Scientist: The target is an aminoglycoside phosphotransferase domain-containing protein from Streptomyces: MEAATRSDTDAPAAAIMATHGPLLAEEPRVLTHYDFWSGNVLWQDDQLTGIVDWSGASLAPRGFDVSWCRLDLVLLHGPFAAEAFLSAYEEASGMPVPSMALWDLFALTNSHRSVETWLPNYHDLGRTDLTTAELRRRHTAWTDDCLASYRERT

The starting nanobody, numbered sequentially along its chain: QVKLQESGGGLVQPGGSLRLSCASSVPVSSINLAGWYRQAPGKQRELVAGIYSDGYTVYADSVKGRFTISRDDAKNTVFLQMNSLTTEDTAVYYCNALFIERGGLFSYWGQGTQVTVSS

Colleague: Every structure and binding outcome here is a computed prediction, with nothing measured.

Scientist: Does L33Y+Y52R+N96Q lose or gain affinity relative to the starting design, our first reference?

Colleague: It loses a great deal of predicted affinity. In the reference, binder L33 rests on target A18 and binder N96 on target P22, while Y52 in CDR2 hydrogen-bonds to the target backbone at A14 and A18. The variant has no reliable pose, so its contacts can't explain the loss.

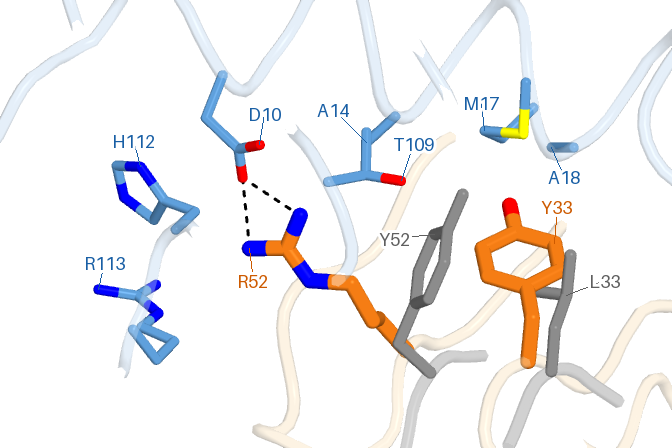
Y52R and L33Y near target A14, M17 and A18, with old side chains gray, new ones orange and target residues blue. Only one of the repeated predictions is pictured each time, with dashes for its possible hydrogen bonds; the text goes by what most predictions agree on, which may be fewer bonds.

Scientist: Quick check on D54T+G104D: gain, loss, or wash?

Colleague: A predicted loss. Binder D54 forms salt bridges with target R6 and R113, whereas neutral threonine only leans on R113. In CDR3, D104 still hydrogen-bonds to target S58. The missing charge pairing is a plausible cause, though not an isolated one.

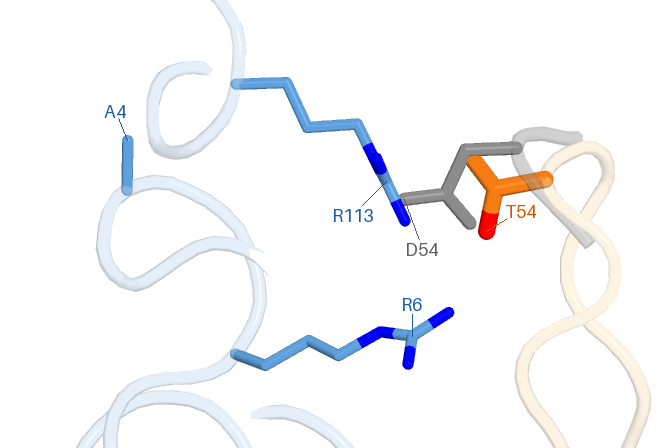
D54T beside target A4, R6 and R113.

Scientist: What happens to binding with L33F+F106V?

Colleague: It's roughly unchanged in the prediction. Phenylalanine in CDR1 covers target A18 as leucine does. Binder F106 lies against target R29, which valine only grazes, so that ring seems dispensable in this setting.

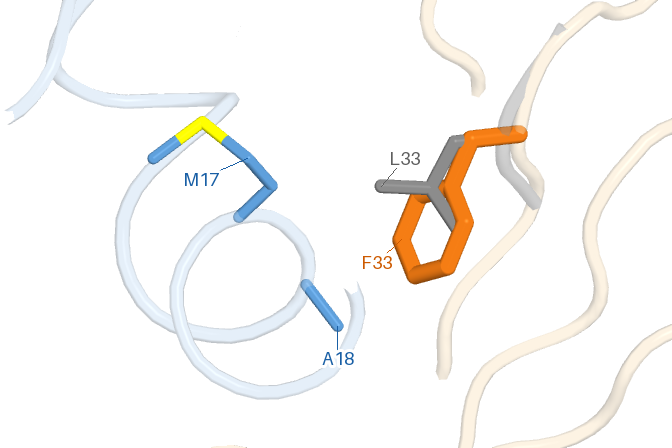
L33F beside target M17 and A18.

Scientist: Could Y52R+R102S+G104Y give the binder a tighter hold?

Colleague: No, a far looser predicted hold. In the reference, binder R102 hydrogen-bonds to target S55, and the backbones of R102 and G104 bond to target S58. Again no dependable pose emerges. Both such rounds include Y52R, which makes it suspect without proving it responsible.

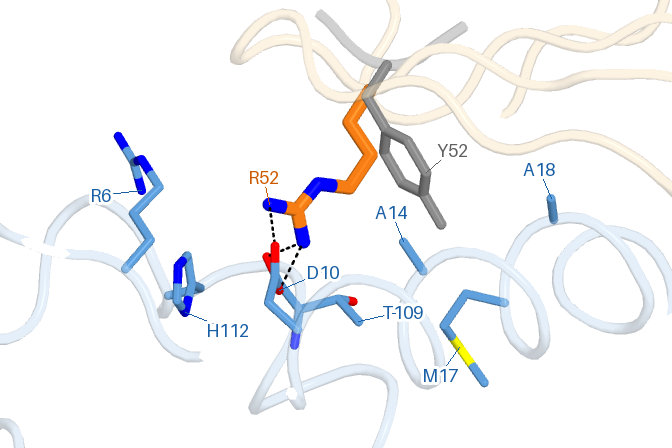
Y52R near target R6, A14 and A18.

Scientist: Does I100T+G103S lose or gain affinity?

Colleague: It gains predicted affinity and becomes the reference. Binder I100 packs against target Y34, F64 and F106; threonine keeps the last contact and adds a backbone hydrogen bond to Y34. Binder R102 also gains one to Y34, and S103 retains glycine's bond to target S58. The extra bonds may offset the lost packing.

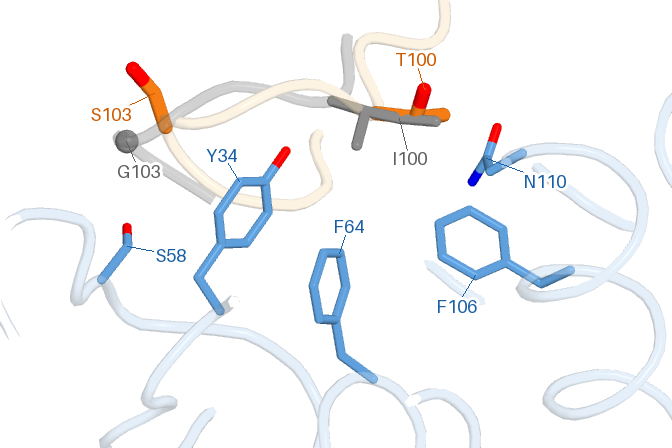
I100T and G103S near target Y34, S58, F64 and F106.

Scientist: And G104D+S107V: gain, loss, or wash?

Colleague: Loss, as modelled. Binder V107 extends serine's contact with target P22 to A25, while position 104 only skims target Y34 and S58, before and after. Binder N96 leaves target P22 and binder R102 loses its bond to target Y34, perhaps outweighing the added packing.

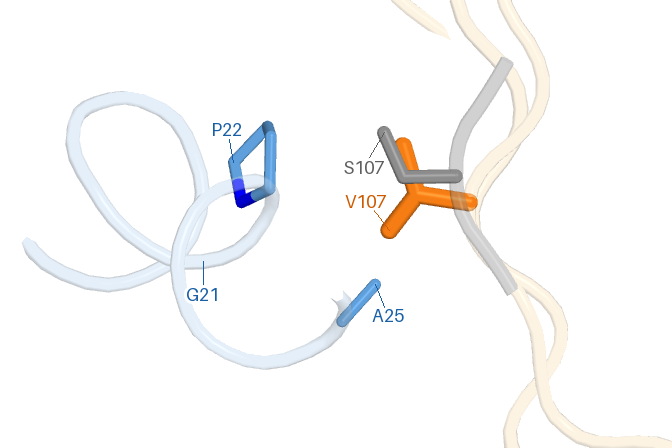
S107V beside target G21, P22 and A25.

Scientist: What happens if we go with E101L+R102F?

Colleague: Predicted binding hardly moves. Both original CDR3 residues bond through their backbones to target Y34; L101 makes no lasting contact and F102 just brushes it. Neither charge appears essential here.

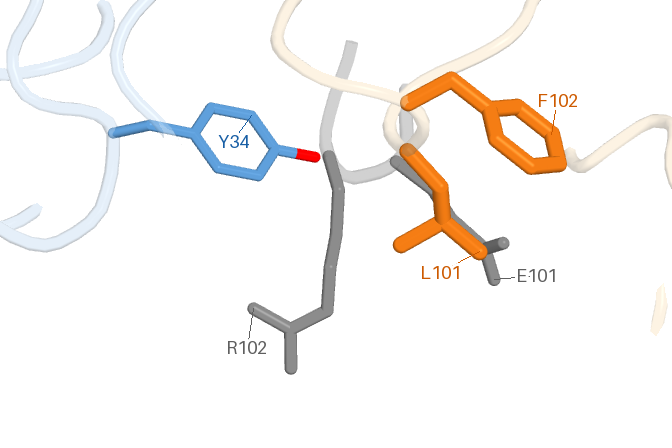
R102F and E101L near target Y34.

Scientist: Could L105D+S107V tighten the hold?

Colleague: Yes, a tighter predicted hold, and both mutations carry forward. Binder L105 sits among target L24, A25, W103 and F106; aspartate instead forms a salt bridge with target R29. The binder's own F106 leaves R29 for target L24, A25 and P61, while V107 covers target P22 and A25. Binder D54 loses its bridge to target R113, but CDR3 seems better sorted, with charge facing charge and the ring on a nonpolar patch.

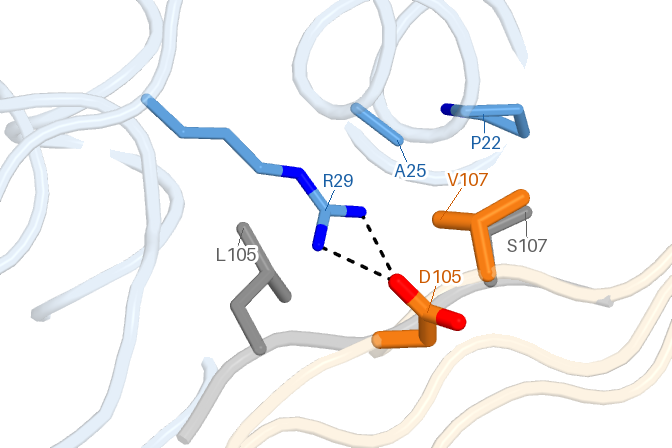
L105D and S107V near target P22, A25 and R29, with the old binder laid onto the new pose.

Scientist: Does Y56W+E101Y lose or gain against that reference?

Colleague: Neither, by prediction. Binder W56 keeps tyrosine's contacts with target A4, T5, R6, A11 and A14 and adds A15. Binder Y101 reaches target W68, where glutamate only grazes N110. Binder V58 loses target A18, however, and the larger rings bring no net benefit.

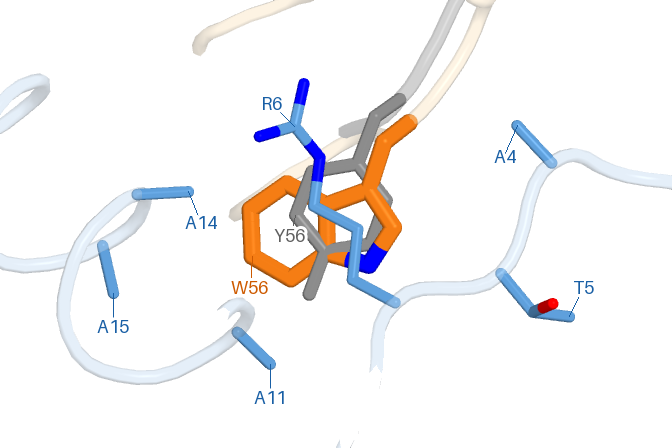
Y56W against target R6, A11, A14 and A15.

Scientist: Y52F+S103G+G104Q: gain, loss, or wash?

Colleague: A computed wash. Binder F52 lacks the hydroxyl and loses the bond to target A14, but packs on A14 and R6. Binder G103 gains a backbone bond to target G56, while Q104 keeps glycine's bond to target Y34 and drops the one to S58. These trades may cancel.

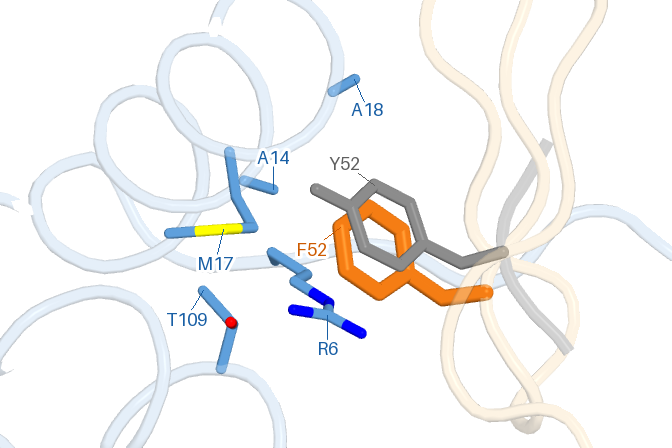
Y52F near target R6, A14 and A18.

Scientist: What does V58F+G104W do to binding?

Colleague: It gets much weaker in the model. Binder V58 fits against target A15 and A18, but phenylalanine finds no stable contact. Tryptophan loses binder G104's backbone bonds to target Y34 and S58. Either ring may be too bulky for its site.

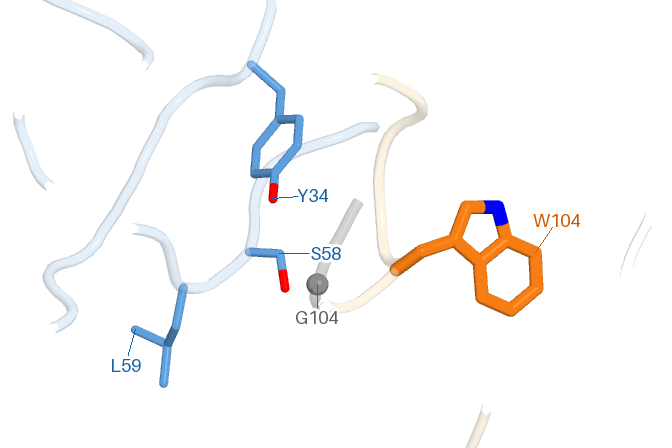
G104W near target Y34, S58 and L59.

Scientist: Could S53E+S103P give a tighter hold?

Colleague: No, the predicted hold stays similar. Binder S53 is marginally in touch with target R113, and glutamate forms no lasting pair with it despite the opposite charge. Binder P103 packs on target Y34, which serine only skims, with no evident payoff.

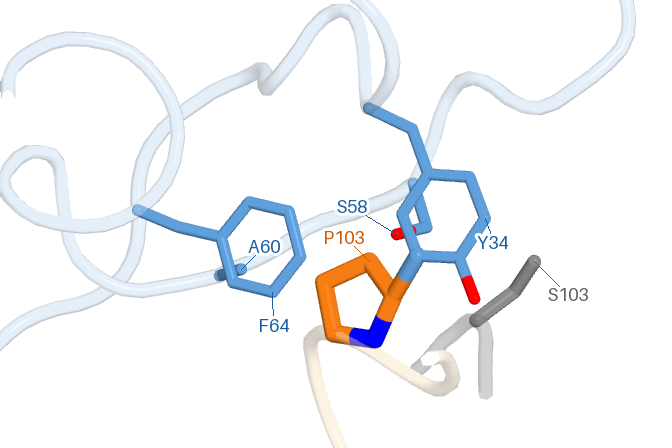
S103P near target Y34 and S58, with the old binder laid onto the new pose.

Scientist: Does Y52I+G104F lose or gain affinity?

Colleague: It loses heavily in the prediction. Binder I52 still touches target A14 but loses the hydrogen bond, and F104 gives up both backbone bonds to target Y34 and S58. Since the variant with F52 tolerates losing that A14 bond, I suspect the missing ring at 52 or the added bulk at 104.

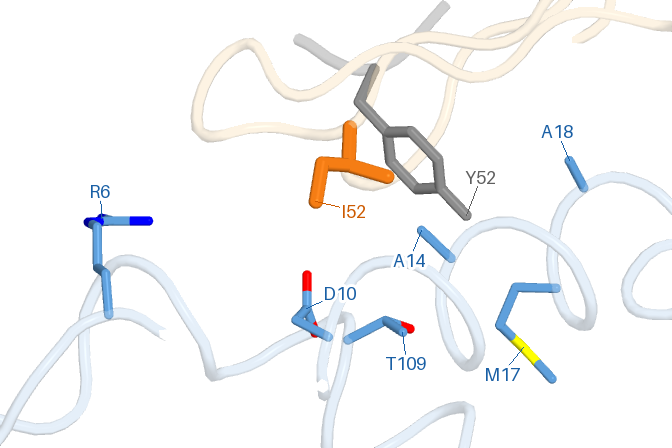
Y52I near target R6, A14 and A18.

Scientist: Quick check on G104F+F106V: gain, loss, or wash?

Colleague: A large predicted loss, with a shifted pose. Binder F104 abandons glycine's backbone bonds and takes over much of the patch that binder F106 occupies in the reference, including target A25, P61 and W103. V106 has no lasting contact. Filling that patch from another position apparently doesn't compensate.

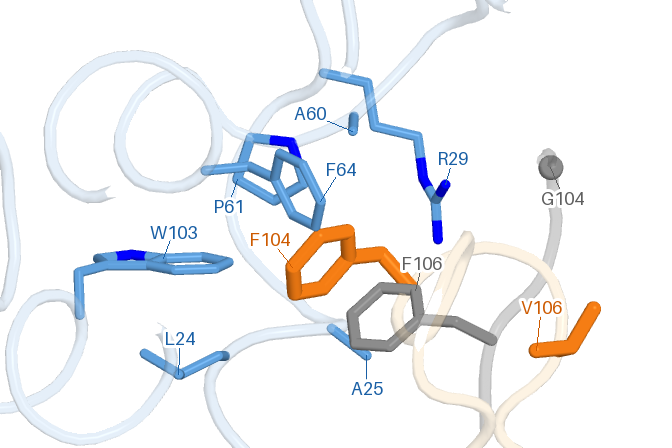
G104F and F106V near target A25, P61, F64 and W103, with the old binder laid onto the new pose.

Scientist: What happens with Y52F+G104D?

Colleague: Little, according to the prediction. Binder F52 again trades the hydrogen bond to target A14 for packing on R6. D104 loses glycine's bonds to target Y34 and S58, while binder N32 and F106 gain target N110 and A60, respectively. So losing those backbone bonds isn't always costly.

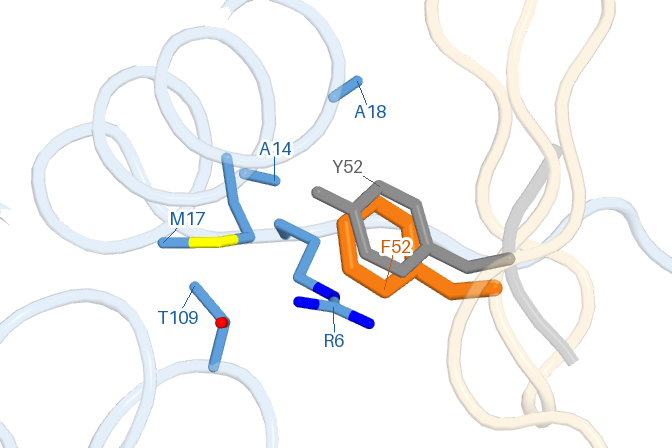
Y52F beside target R6 and A14.

Scientist: Could F99L+T100I+S103G tighten the hold?

Colleague: Yes, the modelled hold is tighter, making this the reference. Binder I100 swaps threonine's hydrogen bonds to target N110 for wider packing across Y34, F64, F106 and N110. Binder G103 bonds to the backbone of target G56, and binder R102 pairs with target D53. Binder F99 scarcely meets the target, and L99 makes no steady contact. Two mutations here undo an earlier winning pair, so their value may depend on the rearranged CDR3 or on L99.

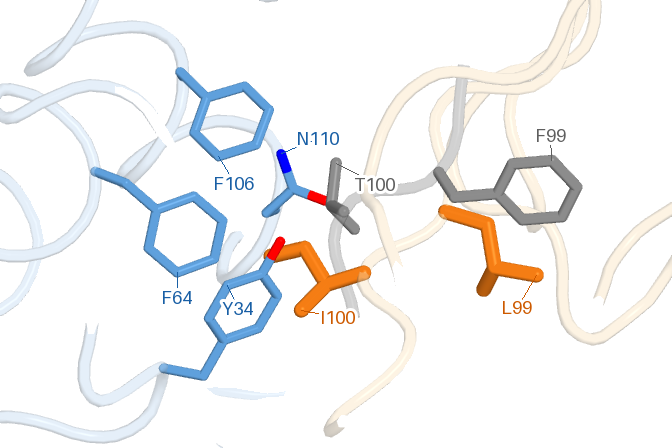
T100I and F99L near target Y34, F64, F106 and N110.

Scientist: Does L33M+G104N+F106M lose or gain affinity?

Colleague: It loses a lot of predicted affinity. Binder M33 keeps target A18 but loses M17, and N104 forfeits the backbone bonds to target Y34 and S58. Binder M106 stays in the nonpolar patch without reaching target A60 and P61 as the ring does. All three thin the interface, so blame can't be assigned.

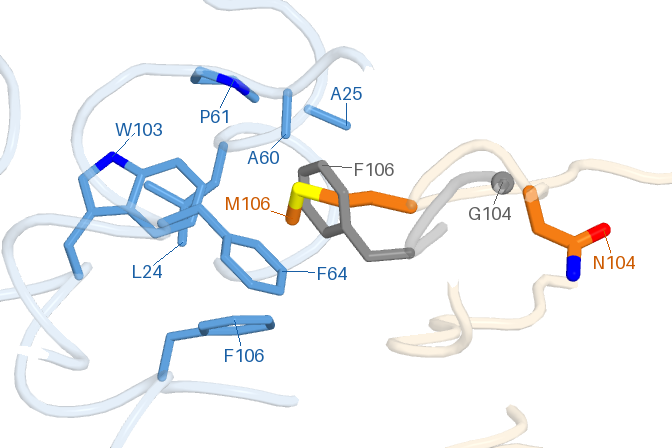
F106M and G104N near target L24, A60, P61 and W103.

Scientist: N96T+G103I: gain, loss, or wash?

Colleague: A predicted loss. Binder N96 only grazes target P22, and threonine makes no steady contact. I103 loses glycine's bond to target G56, binder I100 loses target Y34 and F64, and binder R102 loses its salt bridge to target D35. A branched side chain at 103 may distort the loop.

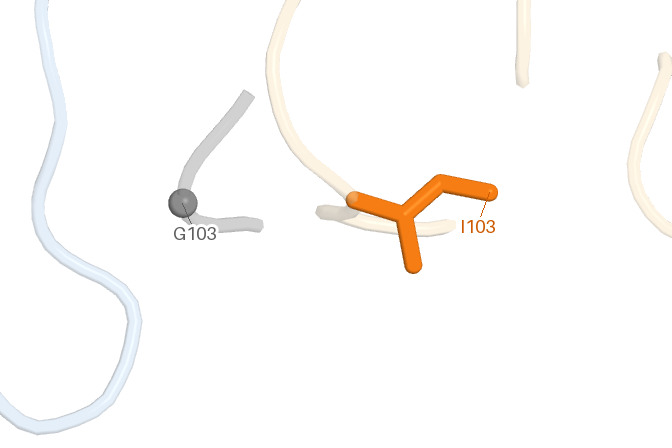
G103I, with the old binder laid onto the new pose and no target residue close enough to draw.

Scientist: Which design comes out best overall?

Colleague: The one carrying F99L+L105D+S107V relative to the start, with far better predicted binding and a confidently modelled interface: QVKLQESGGGLVQPGGSLRLSCASSVPVSSINLAGWYRQAPGKQRELVAGIYSDGYTVYADSVKGRFTISRDDAKNTVFLQMNSLTTEDTAVYYCNALLIERGGDFVYWGQGTQVTVSS

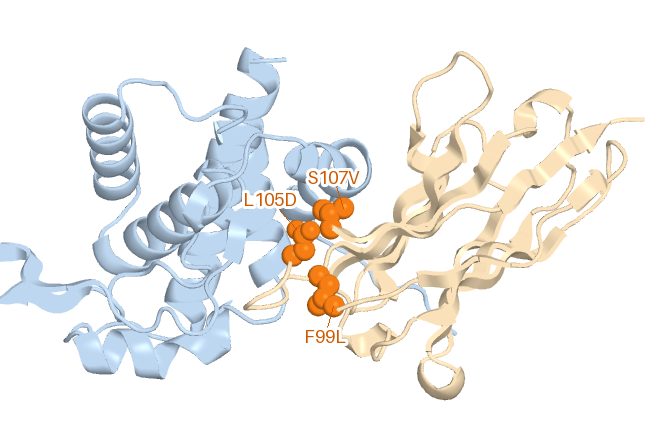
The final complex, with the target pale blue, the binder pale orange and side chains that differ from the start as orange spheres.

Scientist: So what does this target want from a binder?

Colleague: The predictions favor a CDR3 that matches chemistry to each patch. Binder D105 pairs with target R29, binder F106 fills the nonpolar surface around target L24, P61, F64 and W103, and binder V107 covers target P22 and A25. Binder I100 packs against the target's aromatic Y34, F64 and F106, and glycines at binder 103 and 104 let the backbone bond to target G56, Y34 and S58.

In CDR2, they favor aromatics at 52 and 56 over target A14, an acidic 54 near target R6, and a compact valine at 58. Binder 53, 101 and 102 look more forgiving. They disfavor aromatics at binder 104, nonaromatic replacements at 52, isoleucine at 103, and losing the ring at 106 once it occupies its patch, though each warning comes from mutations tested in combination.